# Side-chain replacements in an antibody Fv against a Streptomyces I36 peptidase inhibitor

The target was a Streptomyces protein of peptidase inhibitor family I36: MKARFRKRAGVGVAALLMTVGTAVASAPPASADVSQCPREHVCVWDNDVAYGEPRWKSTGNLYNLHSEHGMVIVNNGVYFPGADHIRFNVTSGGANYQGCLHYPNDPNRDSFIGAVTLNSAVWGPEC

The starting Fv, with heavy (H:) and light (L:) chains each numbered sequentially: VH: EVQLQQSGPELVKPGASVKISCKASGYTFTNLPIHWVKQSHGKSLEWVGYTVSGFDYTGYNQKFKSKATLTLDNSSRTAYMELRSLTSEDSAVYYCVRVEVPRGGAPIMYWGQGTTLTVSS VL: DIKMTQSPSSMYASLGERVTITCKASQGINNGLSWFQQKPGKSPKTLIYRTSRLADGVPSRFSGSGSGQDYSLTISSLEYEDMGIYYCLQTRQEPLTFGAGTKLELK

Predicted structure:
């Protein structure tokens, strides 16, 4: 769960014994078919490679989504200051992670492996 | 639906400061961008900047950065615009404008009722 | 800053006429354009957002179109209640900038 921080253990190993969860954000797959996320939507796949159609999609906010097989979260919104970024919060492996998906700029997506709960994904300002 | 209630008209002397409020109310509670717009002479519209409730973020039109301070009280869901060192050029109607992502659409703007500021010489 | 050039600045039209108001942006704005109507003594009211989408409660005689730098608002058949000032706004980049307005008066 705190694996993201643990995966950087090659630098400051002692600090890695802290409460950092096993949350693992992986790079979005280069060939992932995120085109299935319609314009103006935030989309969530219940897998870590964006295979098939997103299981959840919304032109508004999303709350309390869960997958045992990872997630990909994509911002395919429209440019509008104050309301074009996805500010999200996930729980994975017992740890909490807060992220931000840019639009139109990278990174507009993020991914998580294993069991993950998207507690919230809300439209907000630049990070 | 979120509704915007702005504070009432202000008549002030040059050199003073004023603080205009914009309270969001209604049954829908979401993180909301609140923008501010100045309307001079009943026509000319200028964007002042914005704050976003629930986030520590404020964006300014550079033209207004030395004139206006935009703040937000999340607990009361109230946005504020303070205008300082007032001159007759600041006499205008000031609007707060919420931005909402409607079902099935892109962000849309909803305007408050406006607050008239008169700076008497 | 993106300059929005709105035309005409004012016009007279008769009931039932088709009216077109235009906005030209100094650079492409990727459909980040809204139209507002302001009646005397009232705050602006959103008519069109995202170039062509009608806001809730706005009569279907209003429509918007355009792309890139060139955008228009059309009233298919003018009604008495359509009198007022019309503004465009680009939201593609900061600072957000308005057109100068078009005053629409009944002949």
């Amino acid at each position: 769960m705190k694996a993201r921080f643990r995966k950087r253990a090659g630098v400051g190993v002692a600090a890695l014994l802290m409460t950092v969860g096993t949350a693992v954000a992986s790079a979005p797959p280069a060939s992932a078919d995120v085109s299935q996320c319609p314009r103006e939507h935030v989309c969530v796949w219940d897998n870590d490679v964006a295979y098939g159609e997103p299981r959840w999609k919304s032109t508004g906010n999303l709350y309390n989504l869960h997958s045992e097989h990872g997630m990909v979260i994509v911002n395919n919104g429209v440019y509008f200051p104050g309301a074009d970024h996805i500010r999200f919060n996930v729980t994975s492996g017992g740890a909490n992670y807060q992220g931000c998906l840019h639009y139109p700029n990278d990174p507009n997506r993020d991914s998580f492996i294993g069991a993950v709960t998207l507690n919230s994904a809300v439209w907000g300002p630049e990070c | 639906e979120v509704q915007l209630q702005q504070s009432g008209p202000e008549l002030v002397k040059p050199g003073a400061s004023v603080k205009i409020s914009c309270k969001a109310s209604g049954y829908t509670f979401t993180n909301l961008p609140i923008h501010w717009v100045k309307q001079s002479h009943g026509k000319s519209l200028e964007w002042v900047g914005y704050t976003v409730s629930g986030f520590d973020y404020t964006g300014y039109n550079q033209k207004f950065k030395s004139k206006a301070t935009l703040t937000l009280d999340n607990s009361s869901r109230t946005a504020y615009m303070e205008l300082r060192s007032l001159t007759s050029e600041d006499s205008a109607v000031y609007y707060c404008v919420r931005v909402e992502v409607p079902r099935g659409g892109a962000p849309i703007m909803y305007w408050g009722q406006g607050t008239t500021l008169t700076v008497s010489s | 800053d993106i300059k929005m050039t709105q035309s005409p600045s004012s016009m007279y039209a008769s009931l039932g006429e088709r009216v077109t108001i235009t906005c030209k942006a100094s650079q492409g704005i990727n459909n980040g354009l809204s139209w507002f109507q302001q009646k005397p003594g009232k705050s602006p009211k959103t008519l069109i957002y995202r170039t062509s989408r009608l806001a809730d409660g706005v009569p279907s005689r209003f429509s918007g179109s355009g792309s890139g730098q060139d955008y228009s608002l059309t009233i298919s058949s003018l009604e008495y209640e359509d009198m007022g000032i019309y503004y465009c706004l680009q939201t593609r980049q900061e600072p957000l900038t308005f057109g100068a307005g078009t005053k629409l008066e009944l002949k």

Every structure and every effect on binding below was a computational prediction, not a measurement.

## The rim of the site, around target Tyr79 and Pro81

The first variant had leucine in place of H:Tyr50, a CDR-H2 residue that rested against target Pro81 and Gly82. Following this replacement, the target was predicted to be bound better than by the starting design, and the variant became the template for further changes. Leucine kept the Pro81 contact, and L:Arg92 now lay against target Tyr79 and hydrogen-bonded to it. Hydrogen bonds from H:His35 to the target Pro81 backbone and from the H:Ala106 backbone to target Glu40 disappeared. The smaller nonpolar side chain may have let the Fv settle more favorably against this loop.

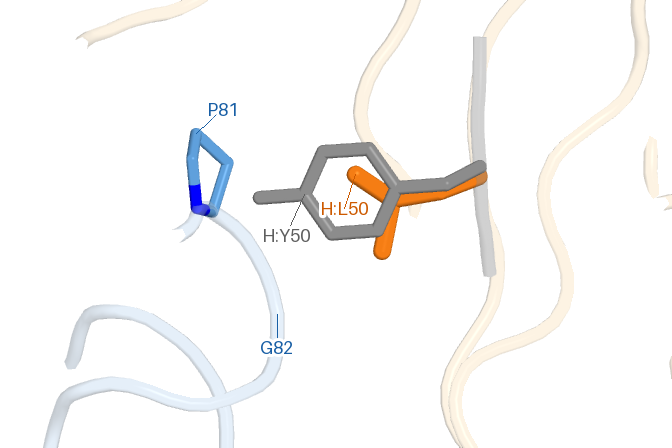
Leucine in place of H:Tyr50 beside target Pro81 and Gly82, with the old side chain gray, the new one orange and target residues blue. Throughout, dashed lines are the polar contacts of just the one model drawn; only those that persist from model to model count as bonds in the text.

Next came aspartate in place of H:Thr30, which had no consistent contact with the target from CDR-H1. This likely left complex formation unaffected, and the template was kept. Aspartate found no steady partner either, so its charge presumably had little to act on.

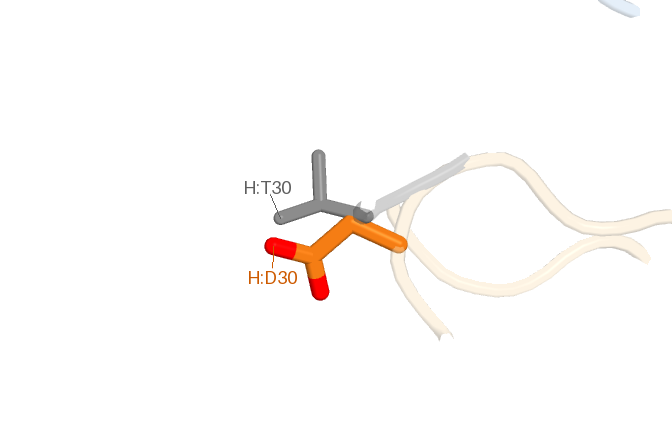
Aspartate in place of H:Thr30, with no target residue near enough to be drawn.

Serine was then tried in place of L:Arg92, the CDR-L3 residue that lay along target Tyr79 and hydrogen-bonded to it. As far as binding the target went, this was predicted to be detrimental. Serine only grazed Tyr79, and H:Leu50 lost target Pro81, although the H:His35 hydrogen bond returned. Arginine was retained, its length probably needed to reach the tyrosine.

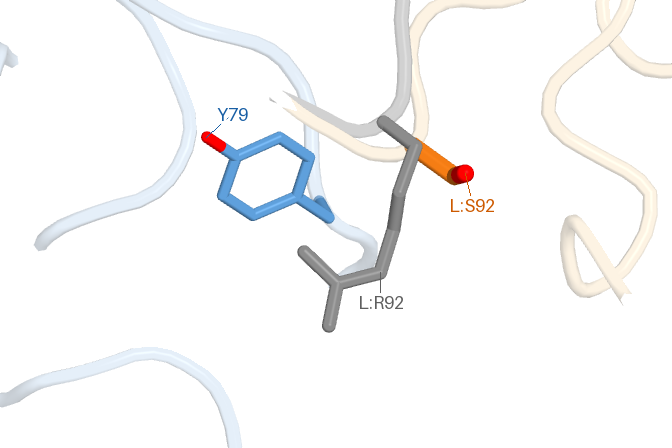
Serine in place of L:Arg92, next to target Tyr79.

## CDR-H3, CDR-L3 and the patches at target Phe80 and Thr59

Another variant carried isoleucine in place of H:Val99, which sat against target Phe80. In the model it looked like a far worse binder than the template and was dropped. Isoleucine still touched Phe80, so the contacts did not explain the drop. Possibly this spot had no room for even one more methylene.

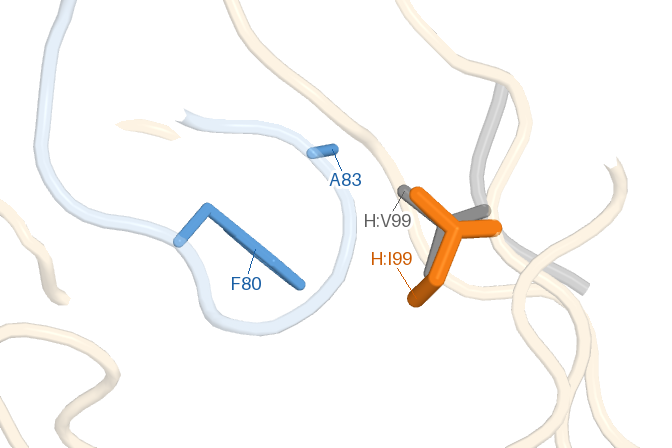
Isoleucine in place of H:Val99, with target Phe80 and Ala83.

Further along CDR-H3, aspartate went in place of H:Pro102, which only brushed target Thr59. With this replacement, the target was expected to be bound better, and the variant became the template. Aspartate merely grazed target Gly60, so no new contact accounted for the gain. Freeing the backbone from the proline ring, or adding a polar group at the edge of the site, could have helped.

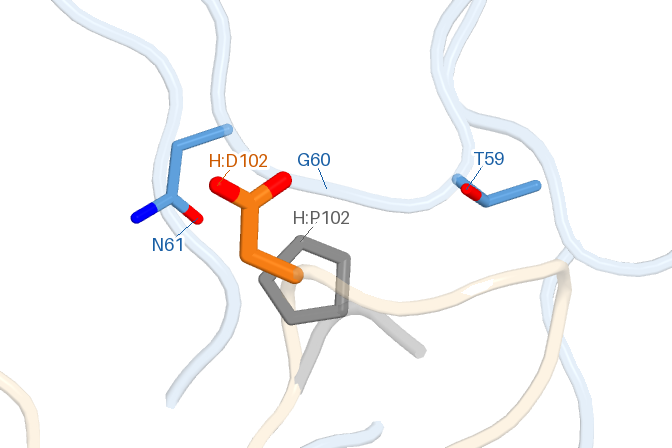
Aspartate in place of H:Pro102, near target Thr59, Gly60 and Asn61.

In CDR-L3, tyrosine was put in place of L:Leu96, which leaned on target Pro81. This likely disfavored complex formation to a large degree, and leucine stayed. The variant could not be placed on the target with confidence, leaving no new contacts to interpret. A plausible reading was that the aromatic ring was too large for the space beside Pro81.

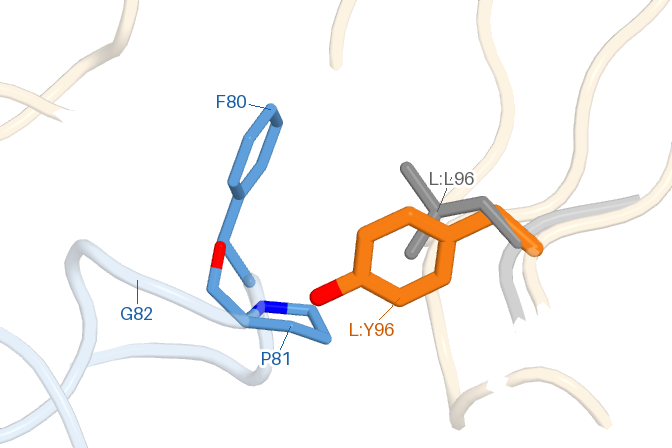
Tyrosine in place of L:Leu96, laid onto the template's pose with target Phe80, Pro81 and Gly82.

## The heavy chain between target Glu40, Gly82 and Trp123

Tyrosine was tried in place of H:Pro33, a CDR-H1 residue that by then touched only target Gly82. For binding the target, the replacement was computed to be beneficial, and it was carried into the template. Tyrosine lay across target Gly82, Ala83 and Trp123 and hydrogen-bonded to the Trp123 backbone, while H:Leu50 picked up Gly82. A long, flat side chain with a polar tip seemed well suited to bridging these two stretches of the target.

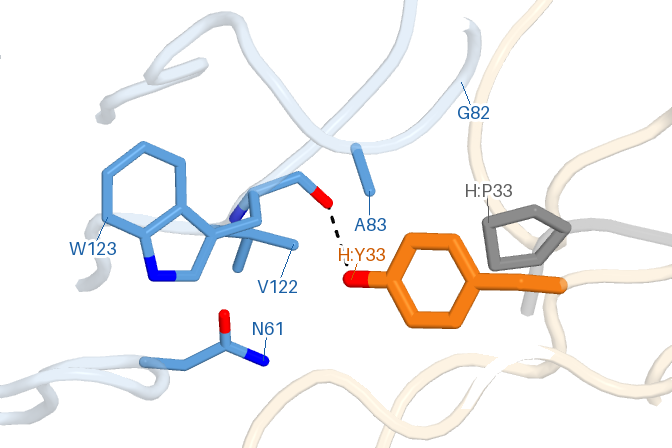
Tyrosine in place of H:Pro33, among target Asn61, Gly82, Ala83, Val122 and Trp123.

The next variant had aspartate in place of H:Gly104, which made only glancing contact with target Glu40 and Thr59. It looked like a far worse binder in the prediction and was set aside. No reliable arrangement of the complex emerged. Repulsion from Glu40 was conceivable, but so were simple crowding and a loop shape that required glycine.

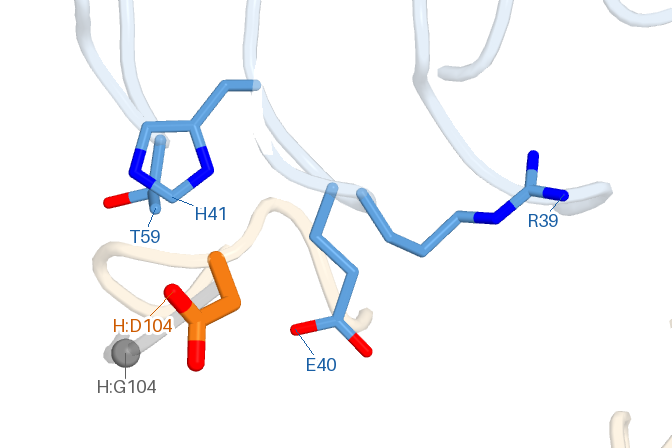
Aspartate in place of H:Gly104, laid onto the template's pose near target Arg39, Glu40, His41 and Thr59.

Methylonger side chains aside, methionine was tested in place of H:Tyr33, which spanned target Gly82, Ala83 and Trp123 and bonded to the Trp123 backbone. After this replacement, the target was predicted to be bound worse than by the template. Methionine reached Ala83 and Trp123 but lost Gly82 and the hydrogen bond, and H:Val101 also came away from Trp123. Nonpolar reach alone apparently could not stand in for tyrosine.

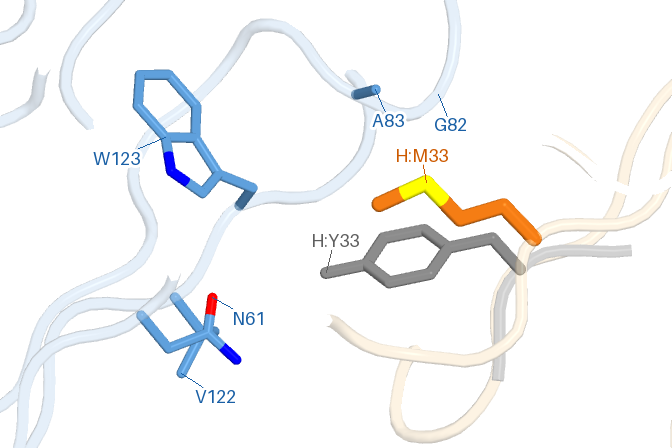
Methionine in place of H:Tyr33, with target Gly82, Ala83 and Trp123.

Asparagine in place of H:Tyr33 altered the same bridge from target Gly82 to Trp123. It likely disfavored complex formation, so tyrosine remained. Asparagine hydrogen-bonded to the Gly82 backbone but gave up the ring's contacts, and H:Phe55 lost target Gly124. Taken with methionine, this suggested that the position benefited from broad contact and a well-placed hydrogen bond together.

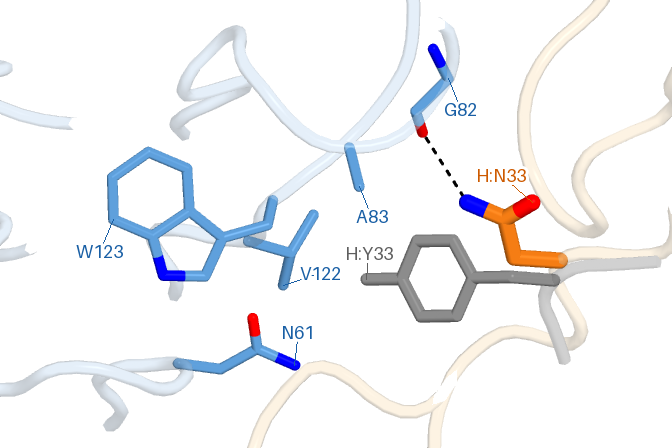
Asparagine in place of H:Tyr33, with target Gly82, Ala83 and Trp123.

Back in CDR-H3, tryptophan went in place of H:Pro107, which rested on target Phe80. As far as predicted binding went, this was neutral, and the template stood. Tryptophan touched target Val78 and Trp123 as well as Phe80, and H:Asp102 gained a hydrogen bond to the target Asn61 backbone. However, H:Val101 lost Trp123, so the gains may have been offset by displacing a neighbor.

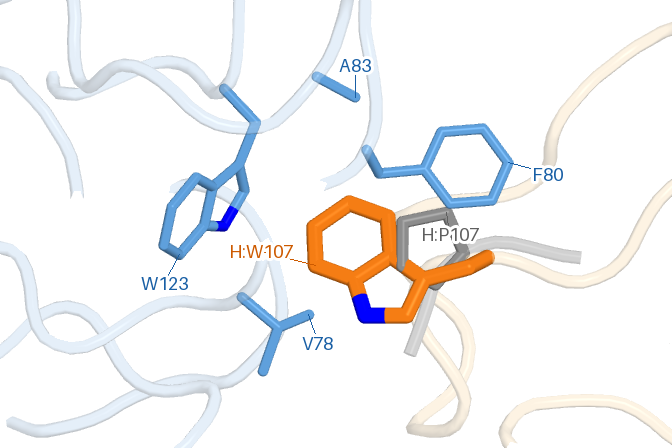
Tryptophan in place of H:Pro107, beside target Val78, Phe80, Ala83 and Trp123.

## CDR-H2 and neighboring loops, from target Pro125 to Thr59

Leucine was placed at H:55 in place of phenylalanine, whose ring covered target Arg87, Val122, Gly124 and Pro125. The variant looked like a worse binder than the template in the model and was not kept. Leucine held only Arg87, and both H:Tyr33 and H:Val52 lost target Gly82. A new hydrogen bond from H:Asn31 to target Tyr63 did not compensate. Leucine probably lacked the reach to cover this patch.

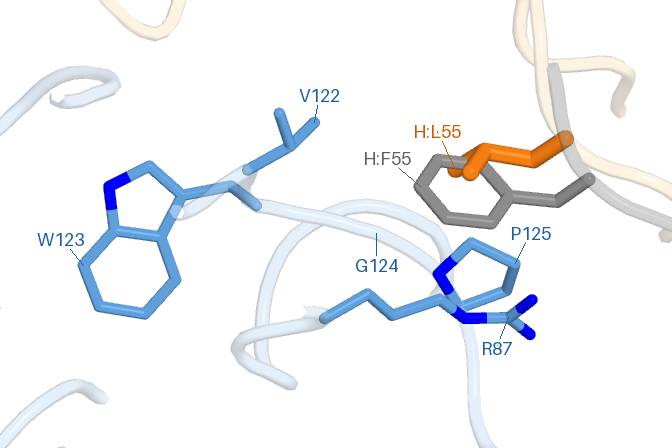
Leucine in place of H:Phe55, facing target Arg87, Val122, Gly124 and Pro125.

Then came asparagine in place of H:Leu50, which was in contact with target Pro81 and Gly82. Following the replacement, the target was expected to be bound worse, and leucine stayed. Asparagine scarcely reached Gly82, and H:Tyr33 lost that residue. Since leucine had also outdone tyrosine, the position seemed to prefer a medium-sized nonpolar side chain.

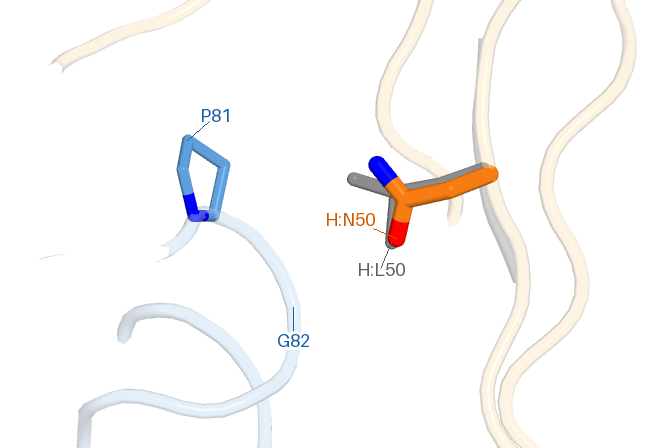
Asparagine in place of H:Leu50, near target Pro81 and Gly82.

Threonine was tried in place of H:Gly104, the CDR-H3 residue that skimmed target Glu40 and Thr59. It likely disfavored complex formation strongly, and glycine was kept. As with aspartate, the model could not settle on a bound arrangement. Threonine is uncharged, so tight space or a need for glycine's backbone freedom fitted both results better than repulsion alone.

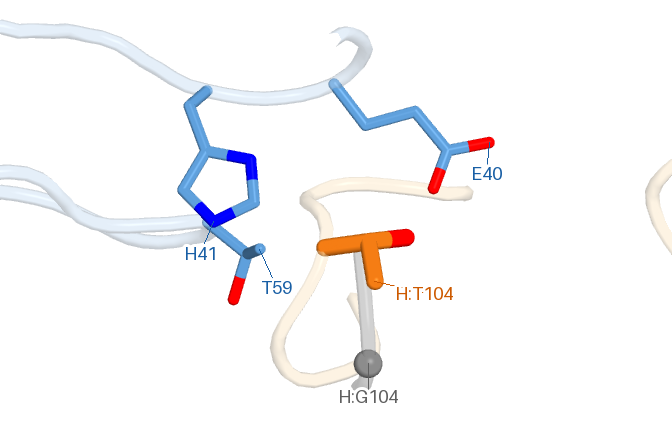
Threonine in place of H:Gly104, laid onto the template's pose near target Glu40, His41 and Thr59.

Leucine in place of H:Tyr57 changed a CDR-H2 residue that lay against target Pro125. For binding the target, this was predicted to be detrimental, and tyrosine was retained. Leucine still touched Pro125, so the contacts offered no clear explanation. Aromatic rings often stack well on proline, which a branched side chain may have failed to match.

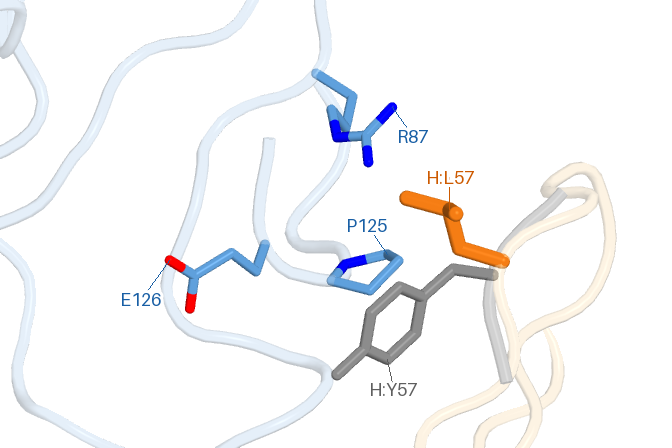
Leucine in place of H:Tyr57, with target Arg87, Pro125 and Glu126.

In CDR-H1, phenylalanine went in place of H:His35, which only lightly touched target Phe80 and Pro81. The modelled variant looked like a worse binder and was dropped. Phenylalanine made no lasting target contact. H:Tyr33 shifted to Phe80 and Pro81, bonding to the Pro81 backbone and losing both its contact and its hydrogen bond with target Trp123, while H:Leu50 lost target Gly82. Histidine may have mattered mostly by keeping its neighbors in position.

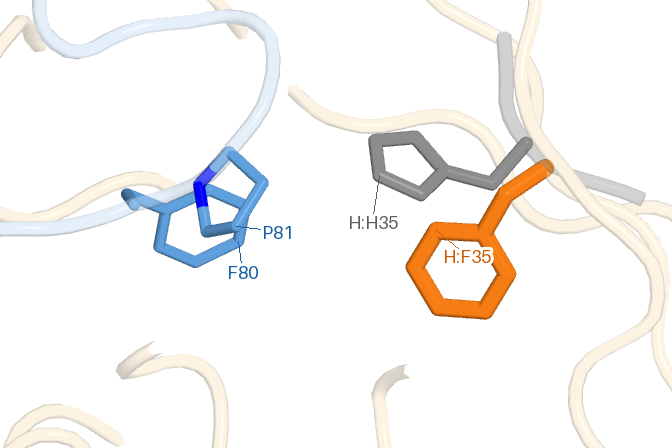
Phenylalanine in place of H:His35, near target Phe80 and Pro81.

Methionine was also tested in place of H:Phe55, the ring over target Arg87, Val122, Gly124 and Pro125. With it, the target was predicted to be bound about as well as by the template, which stayed unchanged. Methionine kept all those contacts, although H:Tyr33 lost target Gly82. Set beside the leucine result, this suggested that reach counted for more than aromaticity here.

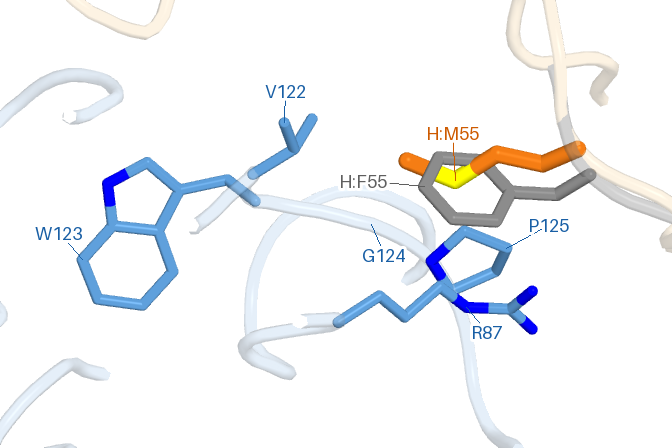
Methionine in place of H:Phe55, facing target Arg87, Val122, Gly124 and Pro125.

## The whole interface

The best design combined H:Tyr33, H:Leu50 and H:Asp102 with an unchanged light chain. It had a confidently modelled interface and was predicted to bind far better than the starting Fv.

Its sequence was: VH: EVQLQQSGPELVKPGASVKISCKASGYTFTNLYIHWVKQSHGKSLEWVGLTVSGFDYTGYNQKFKSKATLTLDNSSRTAYMELRSLTSEDSAVYYCVRVEVDRGGAPIMYWGQGTTLTVSS VL: DIKMTQSPSSMYASLGERVTITCKASQGINNGLSWFQQKPGKSPKTLIYRTSRLADGVPSRFSGSGSGQDYSLTISSLEYEDMGIYYCLQTRQEPLTFGAGTKLELK

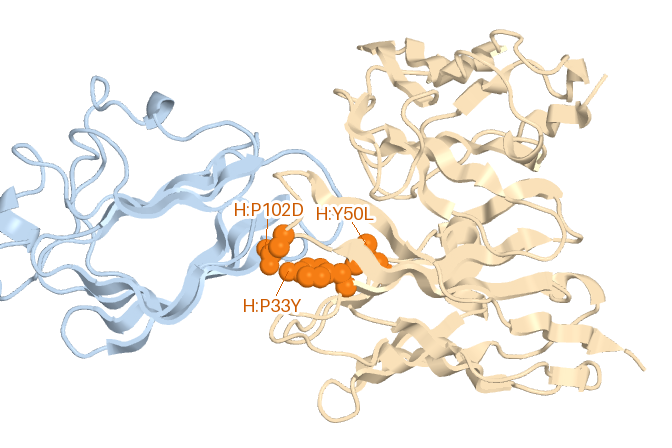
The final complex, with the target pale blue, the binder pale orange and side chains that differ from the start as orange spheres.

The predictions favored a close, largely nonpolar fit around the target loop from Tyr79 to Ala83. Target Phe80 was surrounded by H:Val99, H:Pro107, H:Met109 and L:Thr91, and target Pro81 by H:Leu50, L:Leu96 and L:Glu94. Compact aliphatic side chains did best at H:50, H:99 and L:96, while L:92 did better with a long arginine reaching target Tyr79. L:Arg50 and L:Arg53 formed salt bridges with target Glu40, though neither was varied.

Toward the target's C-terminus, the predictions favored tyrosine at H:33 to reach the Trp123 backbone, phenylalanine or methionine at H:55 to span Arg87 to Pro125, and tyrosine at H:57 against Pro125. Aspartate was preferred to proline at H:102, for unclear reasons.

The changes to avoid, by these predictions, were above all a side chain at H:104 and extra bulk at H:99 or L:96. Shorter side chains at H:33, H:55 or L:92, a small polar residue at H:50, and phenylalanine in place of H:His35 were also disfavored.